Side-chain preferences of a nanobody against a HicB family antitoxin

A protein surface that mixes nonpolar and charged groups poses a problem of exchange: covering its hydrocarbon releases water favorably, while covering its charges costs energy unless new partners replace that water. The site considered here, on a bacterial HicB family antitoxin from a type II toxin-antitoxin system, spreads such a mixture across helix, strand and loop. The binder is a nanobody, examined as a ranked series of variants. None of these binders has been made or assayed, and their structures and binding effects alike are computed.

The target sequence, which may be one domain of the protein, is: MDFYTTVLRKSGDYWVALCLENGLVGQGDTKDEAIRKLKEAIESFEEELEKDSDVYSAPISIKELHEFLTVEGKEPISEEYELRAVHA

The starting nanobody is: DVQLVESGGGLVQAGGSLRLSCAASGFNFEYVIDYWGRQAPGKGREWVSFIDVEIGTPAYASSVKGRFTISRDNAKNTLYLQMNNLKPEDTALYYCAKLSVEGGQLRASWGQGTQVTVSS

Residues are numbered sequentially along each chain, with no antibody numbering scheme, and CDR1, CDR2 and CDR3 denote the nanobody's three variable loops. Each round mutates the incumbent, the best design so far, and is judged against it.

Round 1 makes Leu106Asn in CDR3, and the predicted outcome for engagement of the target is a loss. A branched hydrocarbon gives way to a polar amide of similar size, which would be more costly to bury. Neither the starting design nor the variant can be placed reliably on the target, however, so no contact explains the result. The starting design remains the incumbent.

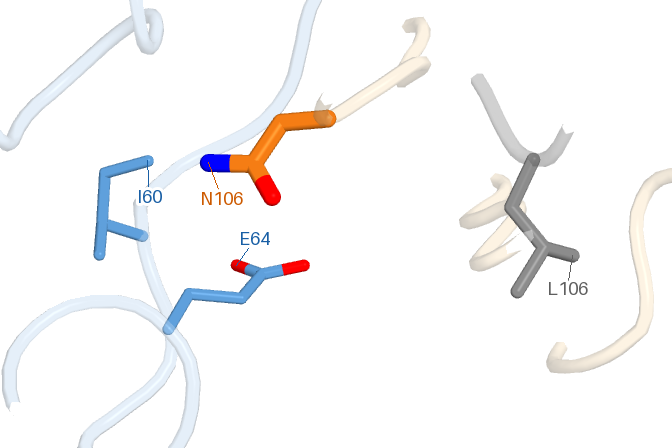
Leu106Asn is shown near target Ile60 and Glu64, with the old binder laid onto the new pose, the old side chain gray, the new one orange and target residues blue. Throughout, dashed lines are the polar contacts of just the one model drawn; the text goes by what most predictions agree on, which may be fewer bonds.

Round 2 makes Asp52Leu + Val101Leu, after which predicted binding is improved. Where the starting design has no dependable placement, this variant has one, with Leu52 in CDR2 resting against target His66 and Leu101 in CDR3 grazing target Ile62. Both partners are helical residues, about a turn apart. Replacing a carboxylate with hydrocarbon and lengthening a nonpolar side chain plausibly suit this face, although the credit cannot be divided between them. Both mutations are carried forward.

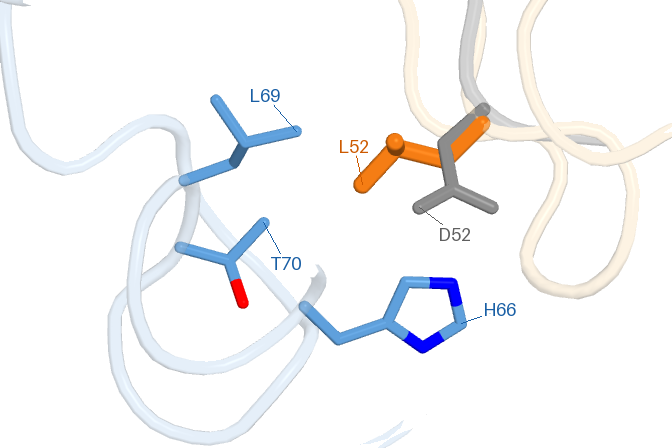
Asp52Leu is shown with target His66, Leu69 and Thr70.

Round 3 makes Val32Met in CDR1, and the expectation is that it greatly weakens binding. The incumbent's Val32 lies against target Ile62, a pairing of two compact, branched side chains, whereas the methionine variant has no well-defined position on the target. Methionine is also nonpolar, so its greater length and flexibility are the more probable difficulty. Val32 stays.

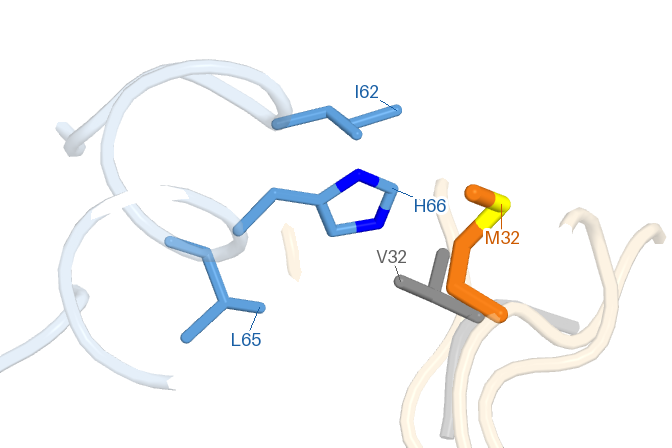
Val32Met is shown with target Ile62, Leu65 and His66.

In round 4, what Ala59Leu + Leu99Ser does in the model is reduce binding sharply. In the incumbent, Ala59 in CDR2 meets target Pro76, and Leu99 in CDR3 meets target Leu20. The variant, which cannot be positioned with confidence, adds bulk at the first contact and puts a small hydroxyl side chain at the second. Crowding, lost nonpolar contact or both could be responsible, and neither mutation is kept.

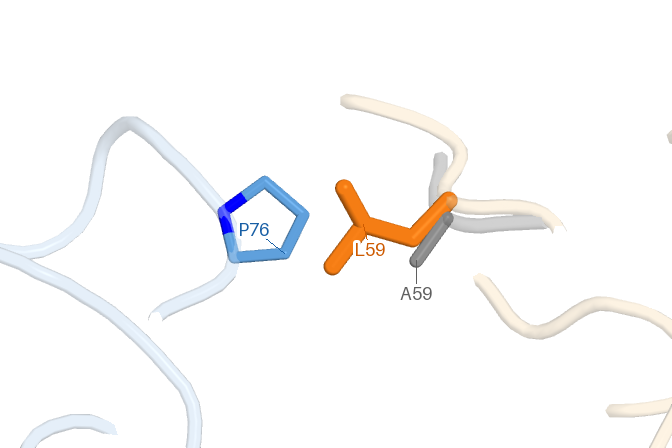
Ala59Leu is shown beside target Pro76, with the variant laid onto the earlier design's pose.

Round 5 makes Leu99Glu, which is predicted to be strongly detrimental relative to the incumbent. The contact between binder Leu99 and target Leu20 is purely hydrocarbon, and with glutamate in its place no reliable complex emerges. A carboxylate here would probably lose water without gaining a polar partner. A need for nonpolar character would also fit the serine of round 4, although that mutation is not isolated. Leu99 is retained.

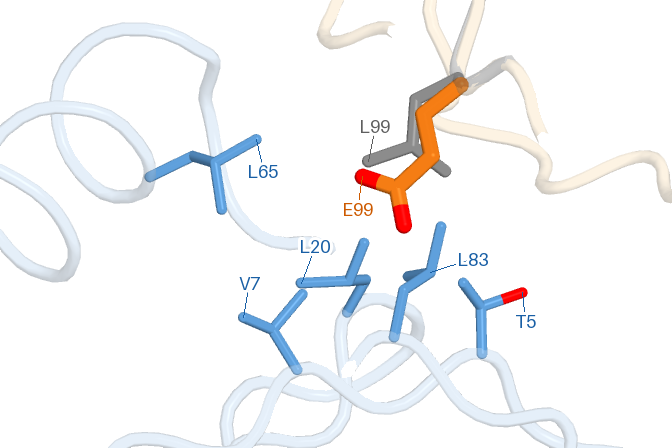
Leu99Glu is shown on the earlier design's pose among target Thr5, Val7, Leu20, Leu65 and Leu83.

Round 6 makes Phe50Tyr in CDR2, and the computed outcome for engagement is a large loss. Binder Phe50 lies against the ring of target Tyr81, while the variant's placement is uncertain. Since the two side chains differ only by a hydroxyl, the inference is that the tip of the ring has either no spare room or no hydrogen-bond partner. The incumbent stands.

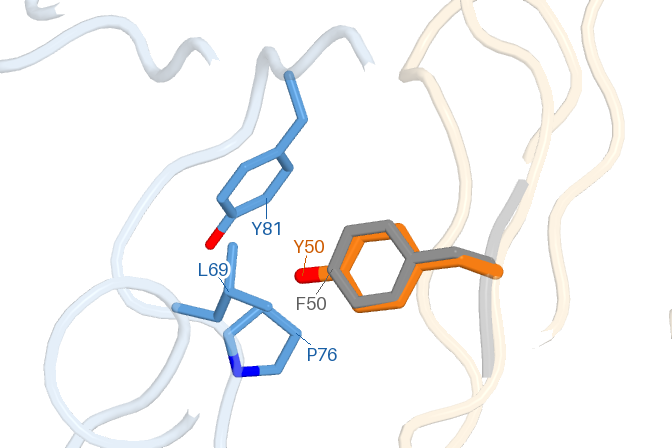
Phe50Tyr is shown on the earlier design's pose with target Leu69, Pro76 and Tyr81.

Round 7 makes Tyr35Met + Phe50His, after which modelled binding is much reduced. Tyr35 in CDR1 lies along target strand residues Glu82 and Leu83 and forms a hydrogen bond to the Leu83 backbone, a role that methionine is poorly equipped to fill. Histidine, meanwhile, offers target Tyr81 a smaller and more polar ring than phenylalanine does. The variant has no trustworthy bound arrangement, and either mutation could account for that. Both are discarded.

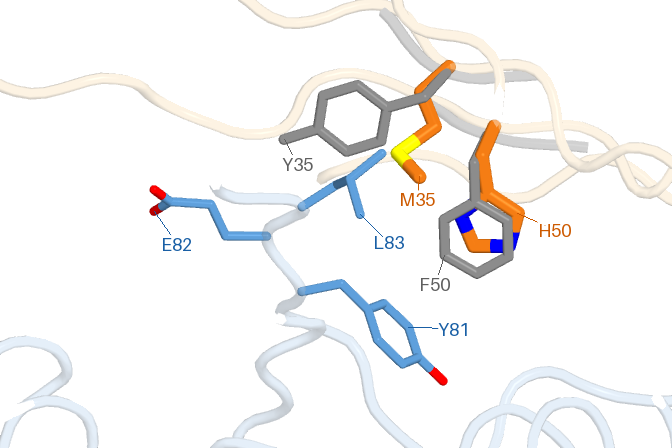
Tyr35Met + Phe50His is shown on the earlier design's pose with target Tyr81, Glu82 and Leu83.

Round 8 makes Gln105Thr in CDR3, and the expectation is that it weakens binding. Binder Gln105 leans on Pro59 in a target loop, an example of a polar residue serving as packing surface. Threonine is shorter and branches next to the backbone, so it may meet the proline less well or alter the shape of CDR3. The variant's geometry is too uncertain to decide, and Gln105 stays.

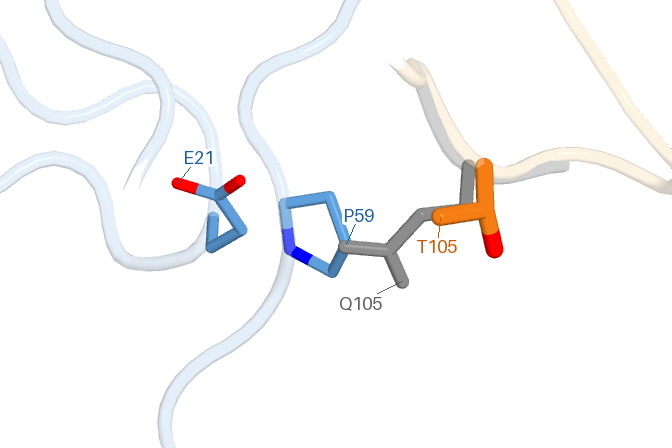
Gln105Thr is shown with target Glu21 and Pro59.

In round 9, the predicted effect of Glu54Gln in CDR2 is to reduce binding. Binder Glu54 sits against target His66, and the variant lacks a dependable placement. Glutamine preserves the shape while removing the charge, which suggests that a carboxylate is useful near the histidine. The modelled contact is only one of packing, so this electrostatic reading is tentative. Glu54 is kept.

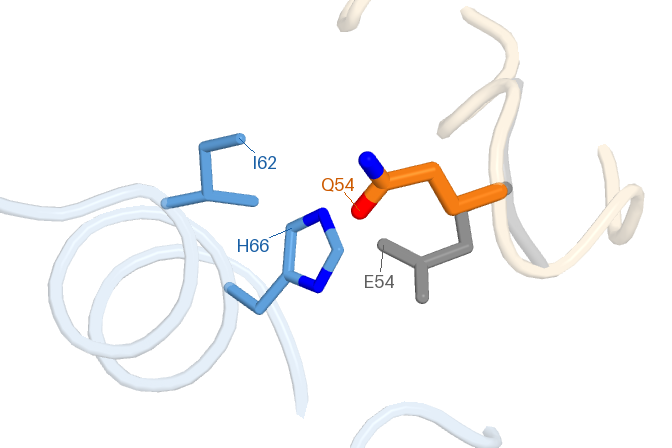
Glu54Gln is shown with target Ile62 and His66.

Round 10 makes Ile33Leu in CDR1, which is predicted to be strongly beneficial relative to the incumbent. Ile33 presses on target Leu65, whereas Leu33 only brushes target Leu65 and Leu69, so the residue's own contacts do not explain the gain. Elsewhere, binder Phe50 now reaches target Leu69. Moving the branch point one carbon outward may let neighboring side chains settle better against the helix, in which case the benefit is indirect. Leu33 joins Leu52 and Leu101 in the incumbent.

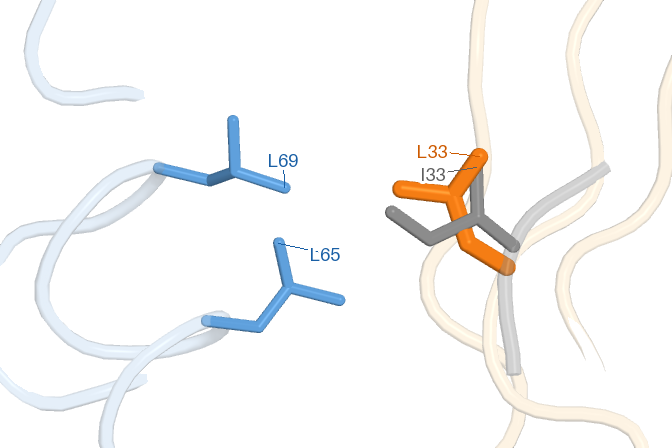
Ile33Leu is shown with target Leu65 and Leu69.

Round 11 makes Leu52Tyr + Ile55Tyr in CDR2, and the predicted outcome is a large loss of engagement. Leu52 contacts target His66, while Tyr52 spreads over target Leu65, His66 and Leu69. Tyr55 keeps the isoleucine's contact with target His66 but loses that with Gly73. Binder Ala108 closes on target Thr5, and binder Phe50 parts from target Leu69. The larger rings may therefore displace packing that already fits, and touching more of the helix does not compensate. Their effects cannot be separated, and neither is kept.

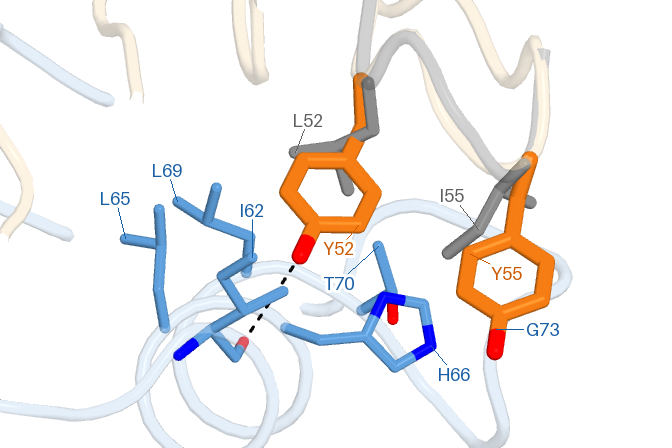
Leu52Tyr + Ile55Tyr is shown with target Ile62, Leu65, His66, Leu69, Thr70 and Gly73.

Round 12 makes Ala59Val, after which computed binding is greatly reduced. Both side chains rest on target Pro76, so the contacts alone offer no explanation. A reasonable inference is that a methyl group already fills the space beside this loop and anything larger strains the fit. The leucine of round 4 agrees with that reading, though only valine tests it alone. Ala59 remains.

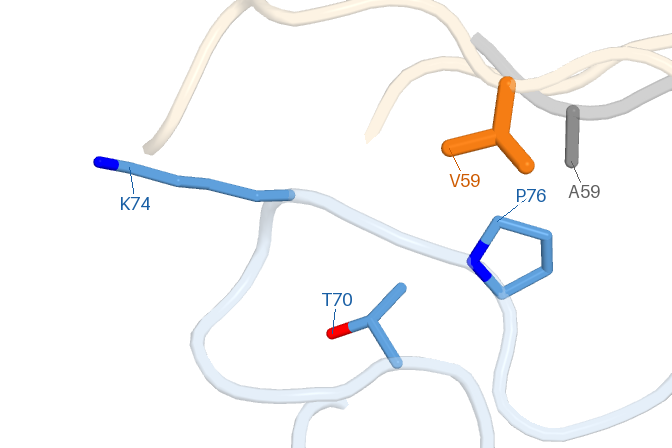
Ala59Val is shown with target Thr70, Lys74 and Pro76.

Round 13 makes Leu52Asp + Gln105Thr, and the pair is expected to weaken binding severely. Asp52 maintains contact with target His66 and adds a hydrogen bond to it, while Thr105 retains target Pro59 and also touches Glu21. Binder Arg45, however, comes close to target Arg84, bringing like charges together. That repulsion and the cost of dehydrating aspartate may outweigh the new bond. Gln105Thr is already unfavorable alone in round 8, so the loss cannot be assigned simply to aspartate. The incumbent is unchanged.

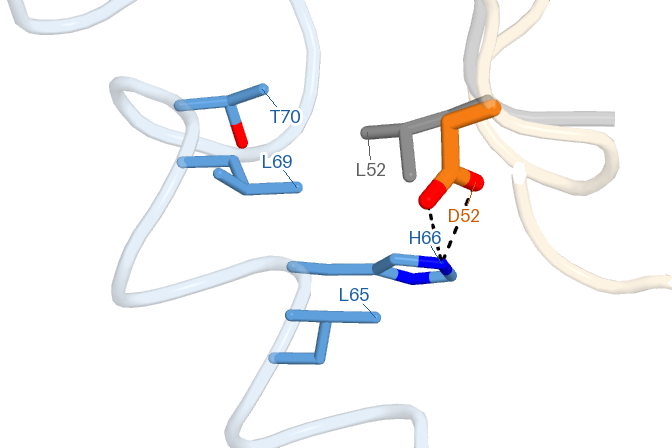
Leu52Asp is shown with target Leu65, His66, Leu69 and Thr70.

In round 14, what Leu101Ile + Ala108Leu in CDR3 does is lower predicted binding by a wide margin. Binder residue 101 lies against target Ile62 in either form. Ala108 only skims target Thr5, whereas Leu108 makes full contact with target Thr5 and Leu83. At the same time, binder Leu99 loses target Leu83, binder Gln105 loses target Pro59, and binder Leu106 loses target Ile60. This pattern suggests that a local gain in packing unseats the rest of CDR3, though either mutation could contribute. Both are dropped.

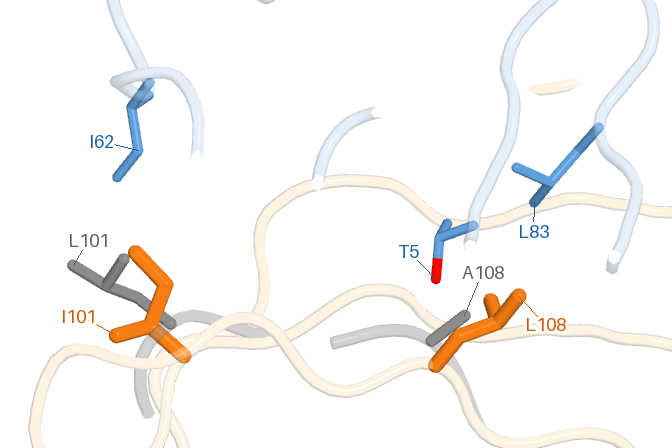
Leu101Ile + Ala108Leu is shown with target Thr5, Ile62 and Leu83.

Round 15 makes Val32Leu, which is computed to be highly detrimental relative to the incumbent. Val32 again rests on target Ile62, and the variant cannot be placed reliably. Leucine and the methionine of round 3 both extend farther than valine and lack its branch beside the backbone. Together they suggest that this position selects for size and shape as well as nonpolar character. Val32 is retained.

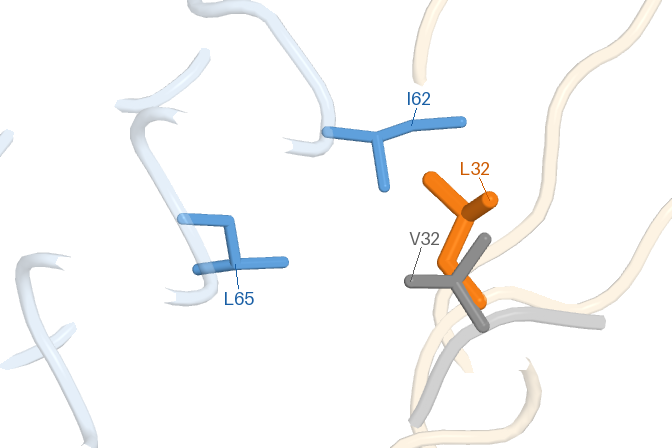
Val32Leu is shown with target Ile62 and Leu65.

Round 16 makes Pro58Ala in CDR2, and the predicted outcome for engagement is an improvement. Proline and alanine each make only glancing contact with target Pro76, so direct packing does not account for it. Removing the proline ring frees the backbone, which may help the adjacent binder residues Thr57 and Ala59 sit against the target loop. The mutation is carried forward.

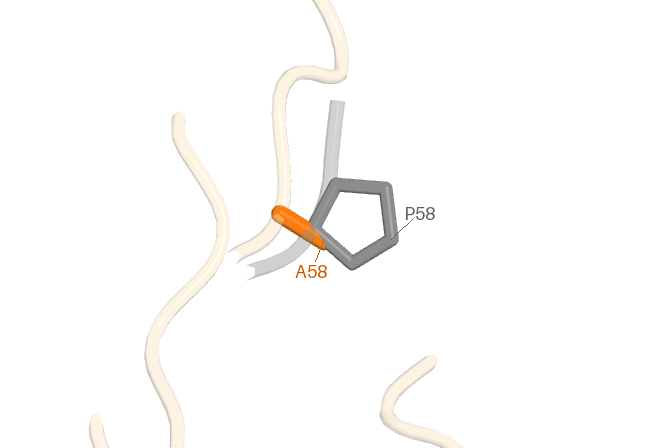
Pro58Ala is shown with no target residue near enough to be drawn.

The best design of the series carries Ile33Leu + Asp52Leu + Pro58Ala + Val101Leu. It ranks far above the starting design, and its interface is predicted with confidence.

Its sequence is: DVQLVESGGGLVQAGGSLRLSCAASGFNFEYVLDYWGRQAPGKGREWVSFILVEIGTAAYASSVKGRFTISRDNAKNTLYLQMNNLKPEDTALYYCAKLSLEGGQLRASWGQGTQVTVSS

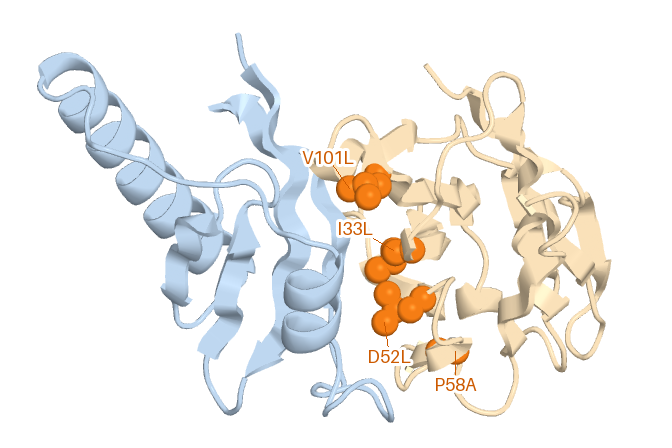
The whole final complex is shown with the target pale blue, the binder pale orange and the side chains that differ from the start as orange spheres.

The predictions favor a largely nonpolar binding surface with closely matched side-chain sizes. On the target helix, they favor aliphatic residues, with binder Val32 against Ile62, binder Leu52 and Ile55 against His66, and leucine over isoleucine at binder position 33. Along the target strand and its approach, aromatic residues carry the interface. Binder Tyr35 bonds to the Leu83 backbone, binder Phe50 bridges Tyr81 and helical Leu69, and the framework tryptophans, which are not varied, lie against target Glu79 to Tyr81 (Trp47) and target Leu83 and Arg84 (Trp110). Binder Leu99 and Leu106 supply hydrocarbon around target Leu20. At the target loops, the model places binder Ala59 against Pro76, Gln105 against Pro59, and Thr57 in a hydrogen bond with the Gly73 backbone. It also prefers glutamate to glutamine at binder position 54, and alanine to proline at 58.

The predictions disfavor longer side chains at binder position 32, extra bulk at 59, a hydroxyl on the ring at 50, threonine at 105, and polar replacements for the leucines at 99 and 106. Paired tyrosines at 52 and 55, and isoleucine at 101 with leucine at 108, are disfavored as combinations. An added contact or hydrogen bond is no assurance of better predicted binding to this target, particularly when it comes at the expense of existing packing.